Substitutions in a nanobody directed at a recombinase catalytic domain

The starting design is a nanobody (VHH) modelled with its CDR1 and CDR3 loops lying against a resolvase/invertase-type recombinase catalytic domain-containing protein from Bacillaceae. All structures and binding outcomes described here are computed predictions, and none comes from an experiment.

Target sequence: MAFKKLPYKKALVVDVNGNLGHVSDLTEEFSIDIYSVFEIEDEEYKEVRRNIGLTLNFRELLSENDVDVIVVNSISDFSNFEQLFSLVHFFTFIKFNIVFANERIDTGKKQSLFEVLQYVQSSFSKAG

Starting nanobody: QVQLQESGGGLVQAGGSLRLSCAASGTLVRFNAMGWYRQAPGKERELVASINRRGSAVYADSVKGRFTISRDNAKNTVYLQMNSLKPEDTAVYYCAVMDFGFTGRLRPSTYWGQGTQVTVSS

Predicted starting complex, target first:
Amino acid sequence: MAFKKLPYKKALVVDVNGNLGHVSDLTEEFSIDIYSVFEIEDEEYKEVRRNIGLTLNFRELLSENDVDVIVVNSISDFSNFEQLFSLVHFFTFIKFNIVFANERIDTGKKQSLFEVLQYVQSSFSKAG
Amino acid sequence: QVQLQESGGGLVQAGGSLRLSCAASGTLVRFNAMGWYRQAPGKERELVASINRRGSAVYADSVKGRFTISRDNAKNTVYLQMNSLKPEDTAVYYCAVMDFGFTGRLRPSTYWGQGTQVTVSS
Repeated sequence: MAFKKLPYKKALVVDVNGNLGHVSDLTEEFSIDIYSVFEIEDEEYKEVRRNIGLTLNFRELLSENDVDVIVVNSISDFSNFEQLFSLVHFFTFIKFNIVFANERIDTGKKQSLFEVLQYVQSSFSKAG
Repeated sequence: QVQLQESGGGLVQAGGSLRLSCAASGTLVRFNAMGWYRQAPGKERELVASINRRGSAVYADSVKGRFTISRDNAKNTVYLQMNSLKPEDTAVYYCAVMDFGFTGRLRPSTYWGQGTQVTVSS
């Protein structure tokens, strides 16, 4: 699905496996500034997710720095679906949309769950 | 894909100078702070200098006044000018991408170069 326009100006990038080519393409195409990049297995991120006080501090930190979107390179970069859904759940909880750059899926749009599920089903159903 | 490659290390006499370079691939590096770290044999890796995307620098006390960090955003390159070198500066020097942590404090990311050896002979 192609984006005609994105409303976002500044992103936090979550790095799944070191591939950031689609992030680079997306952020250049739509003139999105990058606040910071962190790895999905980051130990501080894991600690933040387990503590509501740290979670709320992190939400406030992002807002104070004008971050308005989370960008991930691709759904296909995830090695297990629990990791994908945990990420989506966490950022949805703190009221941030996620854009998957390769798939051009924005969780802030009504059909986003359907699009993610279709992608997952398509990836799983390949002929062996 | 962030890749960092250090260069400019070598053997130099005490009192001499070297200039290290860190060439980075990818446009994402331009938005992050960059740092130089060093590790001497048997010691922990330590921060030498960092520079934010706007050019503001911070230095370890041990190198203040002798080393200068700079960056050229057009070339995606960070430099460490090392003057008045001492045998104690002997180490492998690493370039690193730095990010804000989850408390807003600047910290090294996992994106590191392979290192370049600096050896200062007495």

Residues are numbered sequentially along each chain, without an antibody numbering scheme. In CDR1, Leu28 and Phe31 rest on target Leu20 and Ile34. In CDR3, Phe100 lies against target Tyr35, while Phe102 sits among target Phe38, Asp42, Glu44, Tyr45, Val48 and Phe58. Further along the loop, Arg107, Thr110 and Tyr111 meet acidic target side chains. Each mutant is compared with the parent sequence, meaning the best design so far.

The first mutant combines F102Y and T103L. Phe102 occupies the target's aromatic cluster, with a backbone hydrogen bond to target Glu44, and Thr103 grazes target Leu61. The modelled interaction gets weaker. No reliable pose emerges, so the effects of the added hydroxyl and the larger leucine cannot be separated.

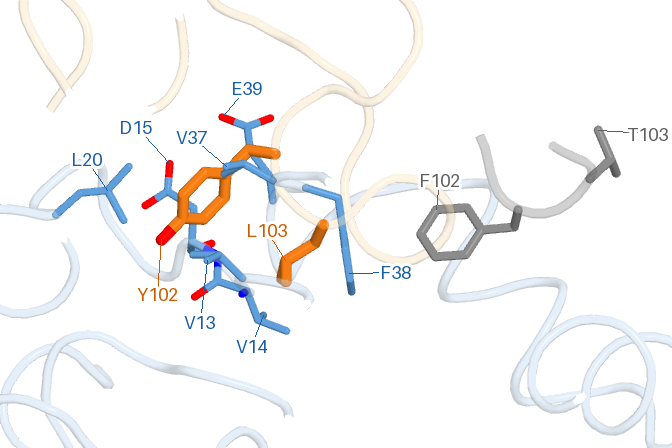
F102Y and T103L are overlaid on the parent's pose near target Val37, Phe38 and Glu39, with old side chains gray, new ones orange and target residues blue. In every panel, a dashed line is a polar contact in that particular model; the text counts only contacts that most of the models share.

D99H and F102Q change the same phenylalanine and an aspartate that brushes target Ser36, Val37 and Phe38. This pair is expected to hurt. Its contacts are uncertain, but a polar glutamine plausibly makes a poor replacement for a ring among aromatic neighbours.

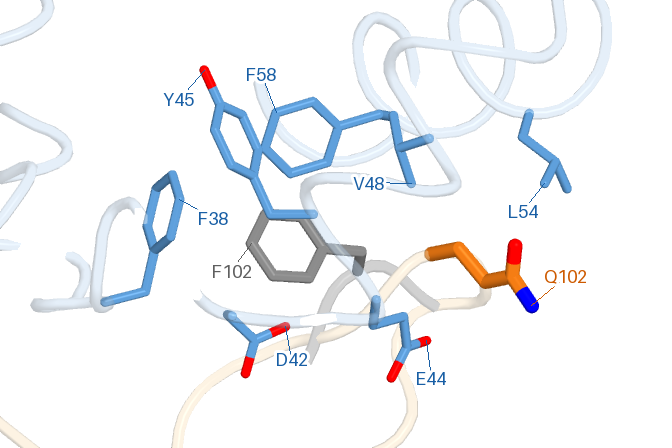
F102Q is shown with target Phe38, Tyr45, Val48 and Phe58.

L28K and G101R add positive charges where leucine rests on target Leu20 and glycine lightly meets target Glu44 and Leu61. Predicted binding weakens, and the nanobody cannot be placed with confidence. Lysine may sacrifice hydrophobic contact, or the loop may need glycine's flexibility.

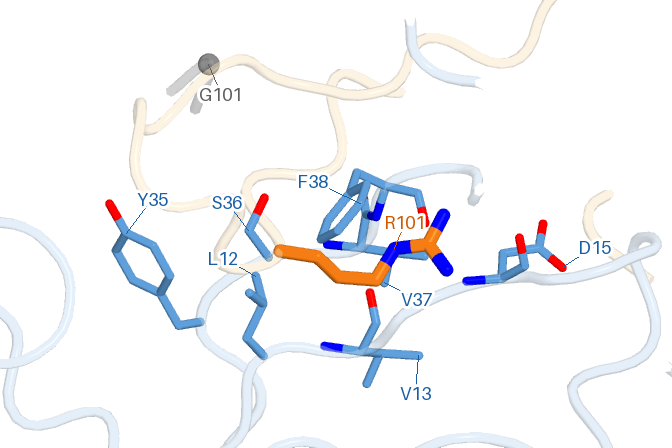
G101R is overlaid on the parent's pose near target Tyr35, Ser36 and Phe38.

F102I replaces the ring in the aromatic cluster, while P108F alters a proline with no lasting target contact. The result is a weaker modelled interaction with no clear geometry. Lost aromatic packing and a less constrained loop are both possible causes.

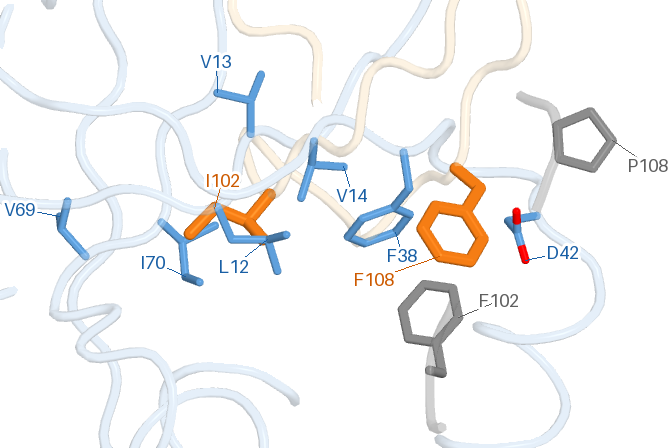
F102I and P108F appear on the parent's pose with target Phe38 and Asp42.

T27V and G104Y affect peripheral residues, which skim target Ser24 and Leu61 respectively. Together they are expected to hurt. The mutant has no dependable pose, and such slight original contacts do not explain the loss.

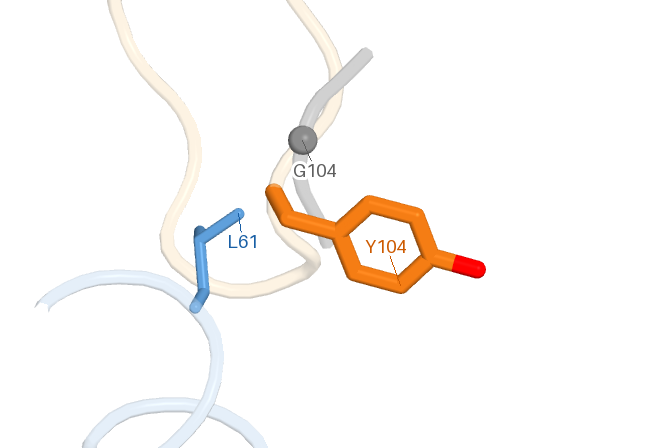
G104Y is shown beside target Leu61.

In the mutant with R107Y and T110Q, the residues replaced are an arginine salt-bridged to target Asp42 and Glu44 and a threonine hydrogen-bonded to target Glu39. The modelled interaction weakens. New contacts cannot be assigned, but removing a positive charge beside an acidic patch is a likely cost.

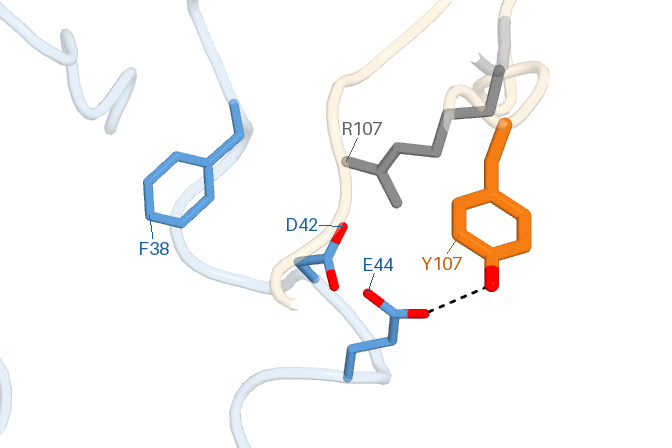
R107Y is shown with target Phe38, Asp42 and Glu44.

F100N and F102Y alter the rings lying on target Tyr35 and within the aromatic cluster. Computed binding falls, leaving the pose unresolved. The small, polar asparagine may cover the target tyrosine poorly, although its effect is not isolated.

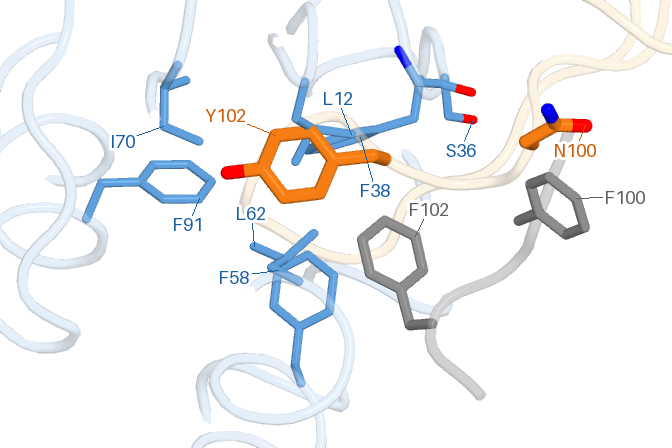
F100N and F102Y are overlaid on the parent's pose near target Tyr35, Phe38 and Phe58.

G104W puts tryptophan where glycine just reaches target Leu61, and T110N changes the hydrogen-bond partner of target Glu39. The combination is expected to hurt. With no trustworthy structure, one can only suggest that bulk at position 104 distorts the loop or that asparagine fits the glutamate less well.

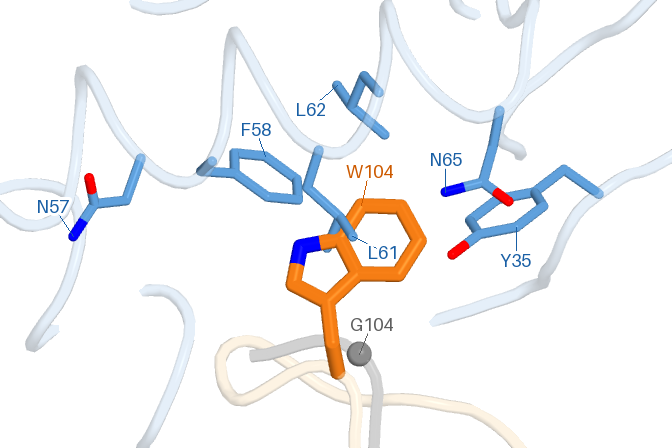
G104W appears on the parent's pose with target Phe58, Leu61 and Leu62.

L28V and F31M reshape the CDR1 side chains resting on target Leu20 and Ile34. The modelled interaction is weaker, and its arrangement is uncertain. Both replacements are hydrophobic, which suggests that shape also matters at one or both sites.

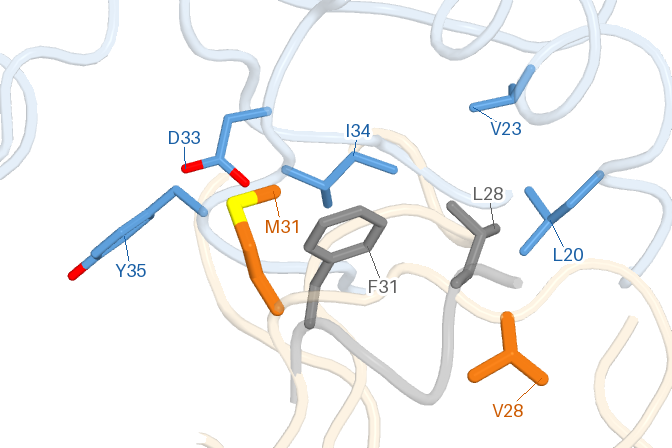
L28V and F31M are overlaid on the parent's pose beside target Leu20 and Ile34.

T110P and Y111I replace residues that hydrogen-bond to target Glu39 and Asp15. Predicted binding declines, and no convincing pose is found. Neither new side chain can donate a hydrogen bond, which may account for the decline.

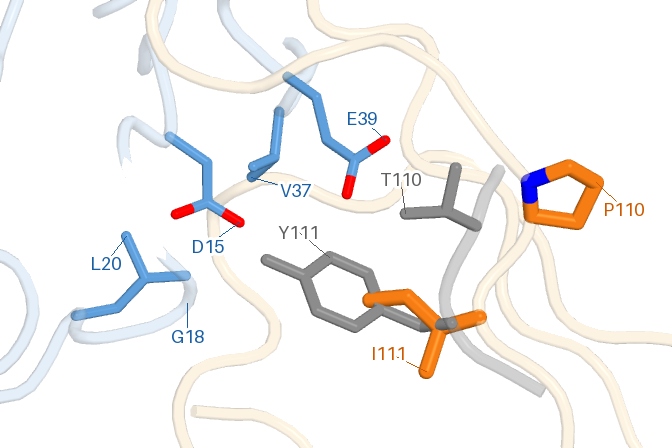
T110P and Y111I appear on the parent's pose with target Asp15 and Glu39.

A57T changes a CDR2 alanine with no persistent target contact, and F100I replaces the ring on target Tyr35. The modelled interaction gets stronger, and this mutant becomes the parent sequence. Ile100 still lies against target Tyr35 and gains a backbone hydrogen bond to target Ser36, while Thr57 makes no steady contact. The smaller side chain may let the loop approach the target strand, though an indirect contribution from Thr57 cannot be excluded.

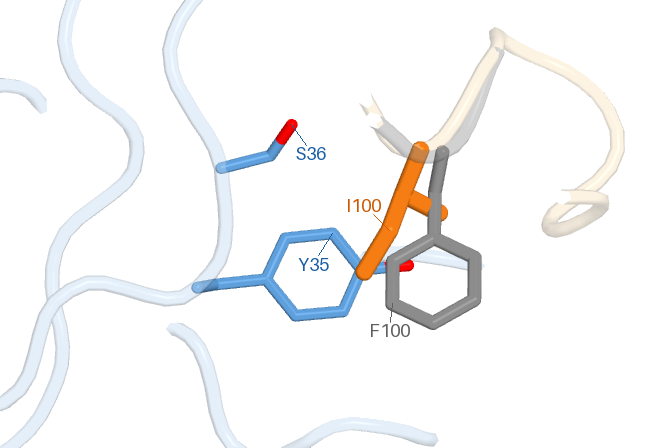
F100I is shown with target Tyr35 and Ser36.

On this background, I100Q replaces the new isoleucine, and R53N removes an arginine that pairs with target Asp33 and hydrogen-bonds to the backbone of target Ile34. These substitutions are expected to hurt greatly. The pose is undetermined, but a polar amide at position 100, the lost salt bridge or both could be responsible.

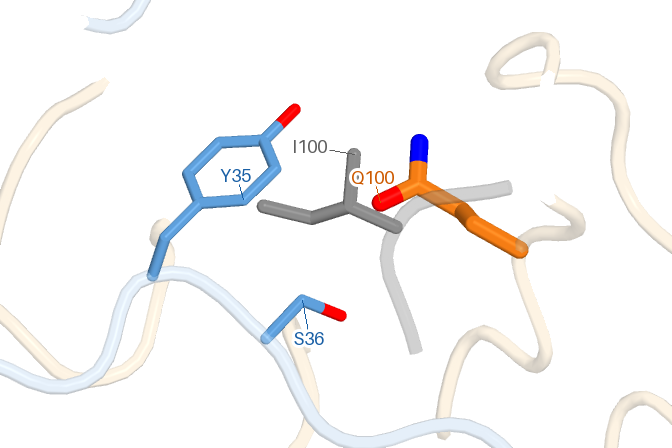
I100Q is shown beside target Tyr35 and Ser36.

F102S and T103H change the ring in the aromatic cluster and the threonine at the edge of target Leu61. The modelled interaction becomes far weaker, with no settled placement. Serine is probably too small to fill the space the ring leaves.

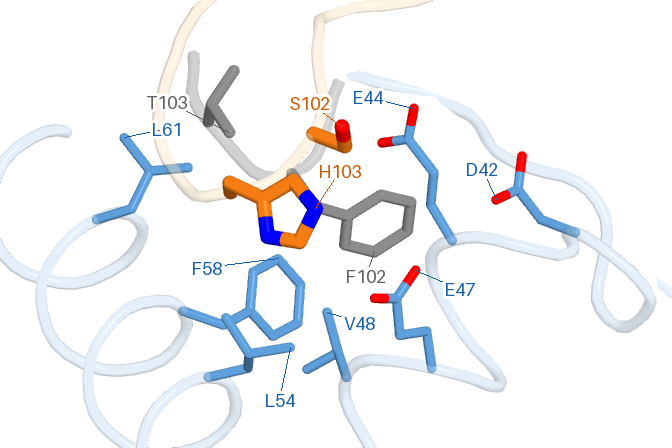
F102S and T103H are overlaid on the parent's pose near target Val48, Phe58 and Leu61.

F102L makes that same position aliphatic, while R107T replaces the partner of target Asp42 and Glu44. Predicted binding drops sharply. New contacts cannot be read reliably, but the mutant presumably gives up both ring packing and charge pairing.

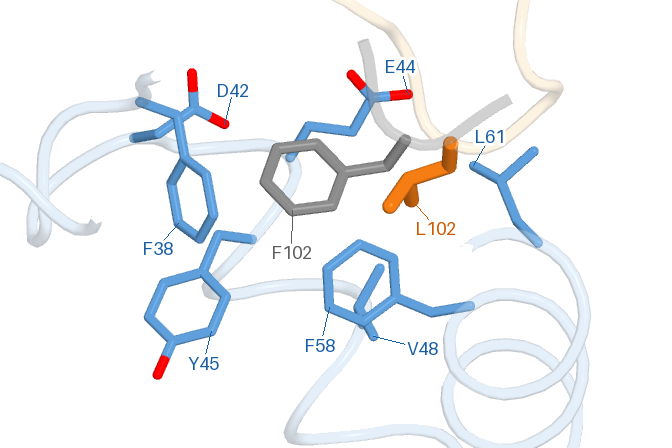
F102L is shown among target Phe38, Tyr45, Val48 and Phe58.

T27Y enlarges a residue that now brushes target Leu20 and Gly21, and R107D reverses the charge facing target Asp42 and Glu44. A much weaker modelled interaction follows. Although the geometry is uncertain, repulsion between carboxylates is a reasonable explanation.

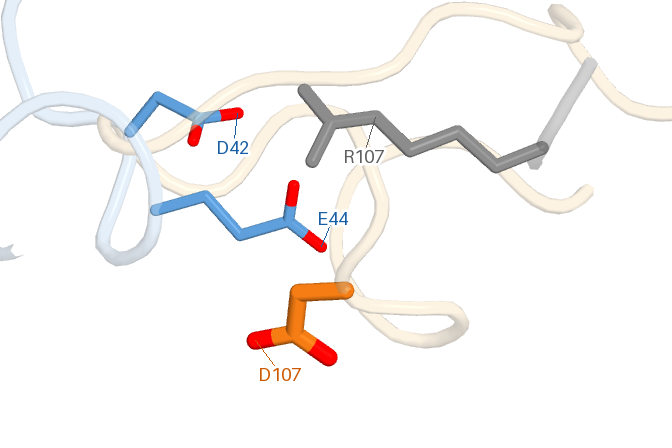
R107D appears on the parent's pose beside target Asp42 and Glu44.

I100F restores phenylalanine where isoleucine contacts target Tyr35 and Ser36, and R107S replaces the salt-bridging arginine. The pair is expected to hurt severely, and it yields no credible pose. Undoing part of the earlier improvement may compound the loss of positive charge.

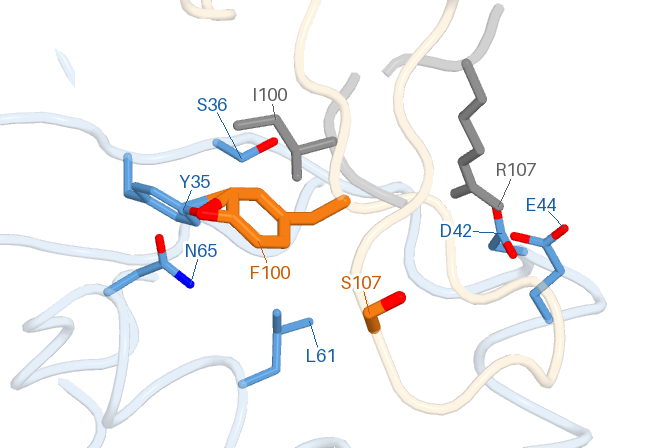
I100F and R107S are shown with target Tyr35, Ser36, Asp42 and Glu44.

L28I moves the branch point of the side chain on target Leu20, and F102Y adds a hydroxyl to the ring in the aromatic cluster. The modelled interaction gets far stronger, and both substitutions join A57T and F100I in the parent sequence. Ile28 now rests on target Val37, while Tyr102 keeps the ring's neighbours. Nanobody Asn32 gains hydrogen bonds to target Ser36 and the backbone of target Val37, and nanobody Asp99 settles against target Phe38. The salt bridges from nanobody Arg53 and Arg54 to target Asp33 disappear, as does the backbone hydrogen bond from Ile100 to target Ser36.

A better fit of CDR1 along the target strand may outweigh these losses. F102Y also occurred in two mutants with weaker predicted binding, so its value probably depends on, or can be masked by, the substitutions around it.

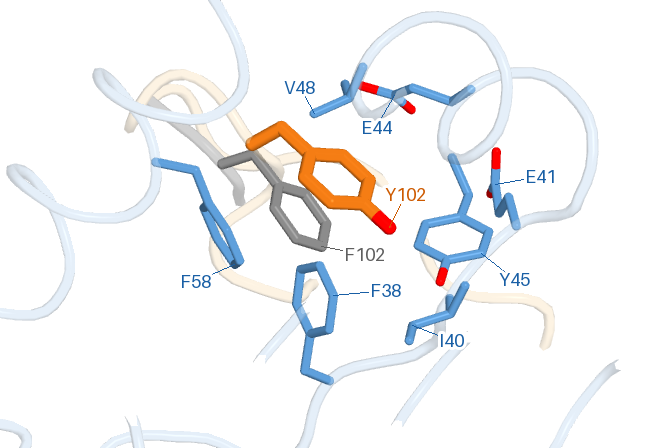
F102Y is shown with target Phe38, Glu44, Tyr45, Val48 and Phe58.

D99W and T110R both concern target Glu39. Asp99 lies on target Phe38 and hydrogen-bonds to the glutamate's backbone, close to its like charge, while Thr110 holds the glutamate through backbone and side-chain hydrogen bonds. The pair is expected to hurt, so the parent sequence stands. Trp99 contacts target Val37 and hydrogen-bonds to Glu39, but Arg110 lacks threonine's side-chain bond, and the pose shifts. Nanobody Arg30 and Arg53 gain salt bridges to target Glu28 and Asp33, and Ile100 regains its bond to target Ser36. However, CDR1 loses its packing on target Leu20 through Thr27 and on Val37 through Ile28, along with the bond from Asn32 to target Ser36. That disturbance seems to cost more than better charge pairing returns.

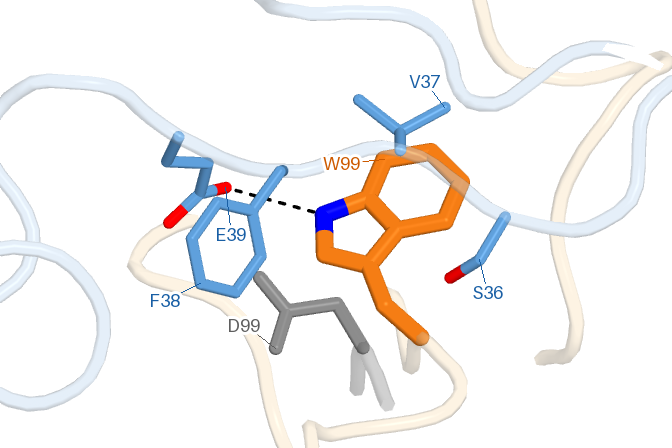
D99W is shown with target Ser36, Val37, Phe38 and Glu39.

The best design overall carries L28I, A57T, F100I and F102Y. Its predicted binding is far stronger than that of the starting design, and its interface is modelled with moderate confidence.

Final nanobody: QVQLQESGGGLVQAGGSLRLSCAASGTIVRFNAMGWYRQAPGKERELVASINRRGSTVYADSVKGRFTISRDNAKNTVYLQMNSLKPEDTAVYYCAVMDIGYTGRLRPSTYWGQGTQVTVSS

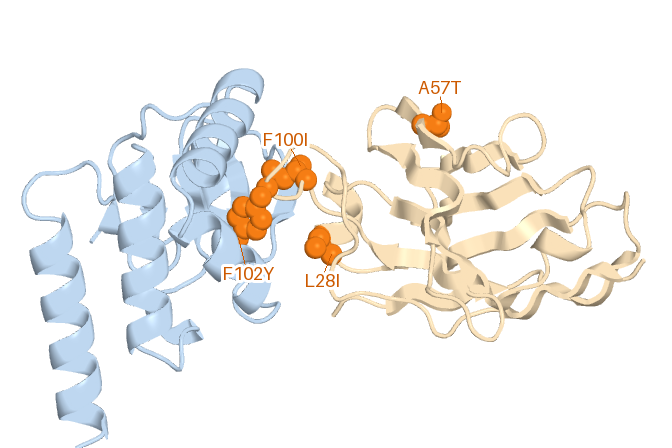
The whole final complex shows the target in pale blue and the nanobody in pale orange, with side chains that differ from the start as orange spheres.

Because every mutant changes two residues, preferences at single positions remain inferences. The predictions favor a binder that fits closely along target residues Ile34 to Glu39 and places an aromatic ring at position 102, tyrosine in the best design, among target Phe38, Tyr45, Val48 and Phe58. They favor isoleucine at positions 28 and 100, against target Val37 and Tyr35, with Phe31 retained on target Ile34. Around this core, nanobody Asn32, Thr110 and Tyr111 supply hydrogen bonds to target Ser36, Glu39 and Asp15, and Arg107 supplies a positive charge for target Glu44. The predictions argue against nonaromatic residues at binder position 102, polar amides at 100, neutral or acidic residues at 107, bulky replacements for Gly101 and Gly104, and extra salt bridges obtained at the expense of CDR1 packing.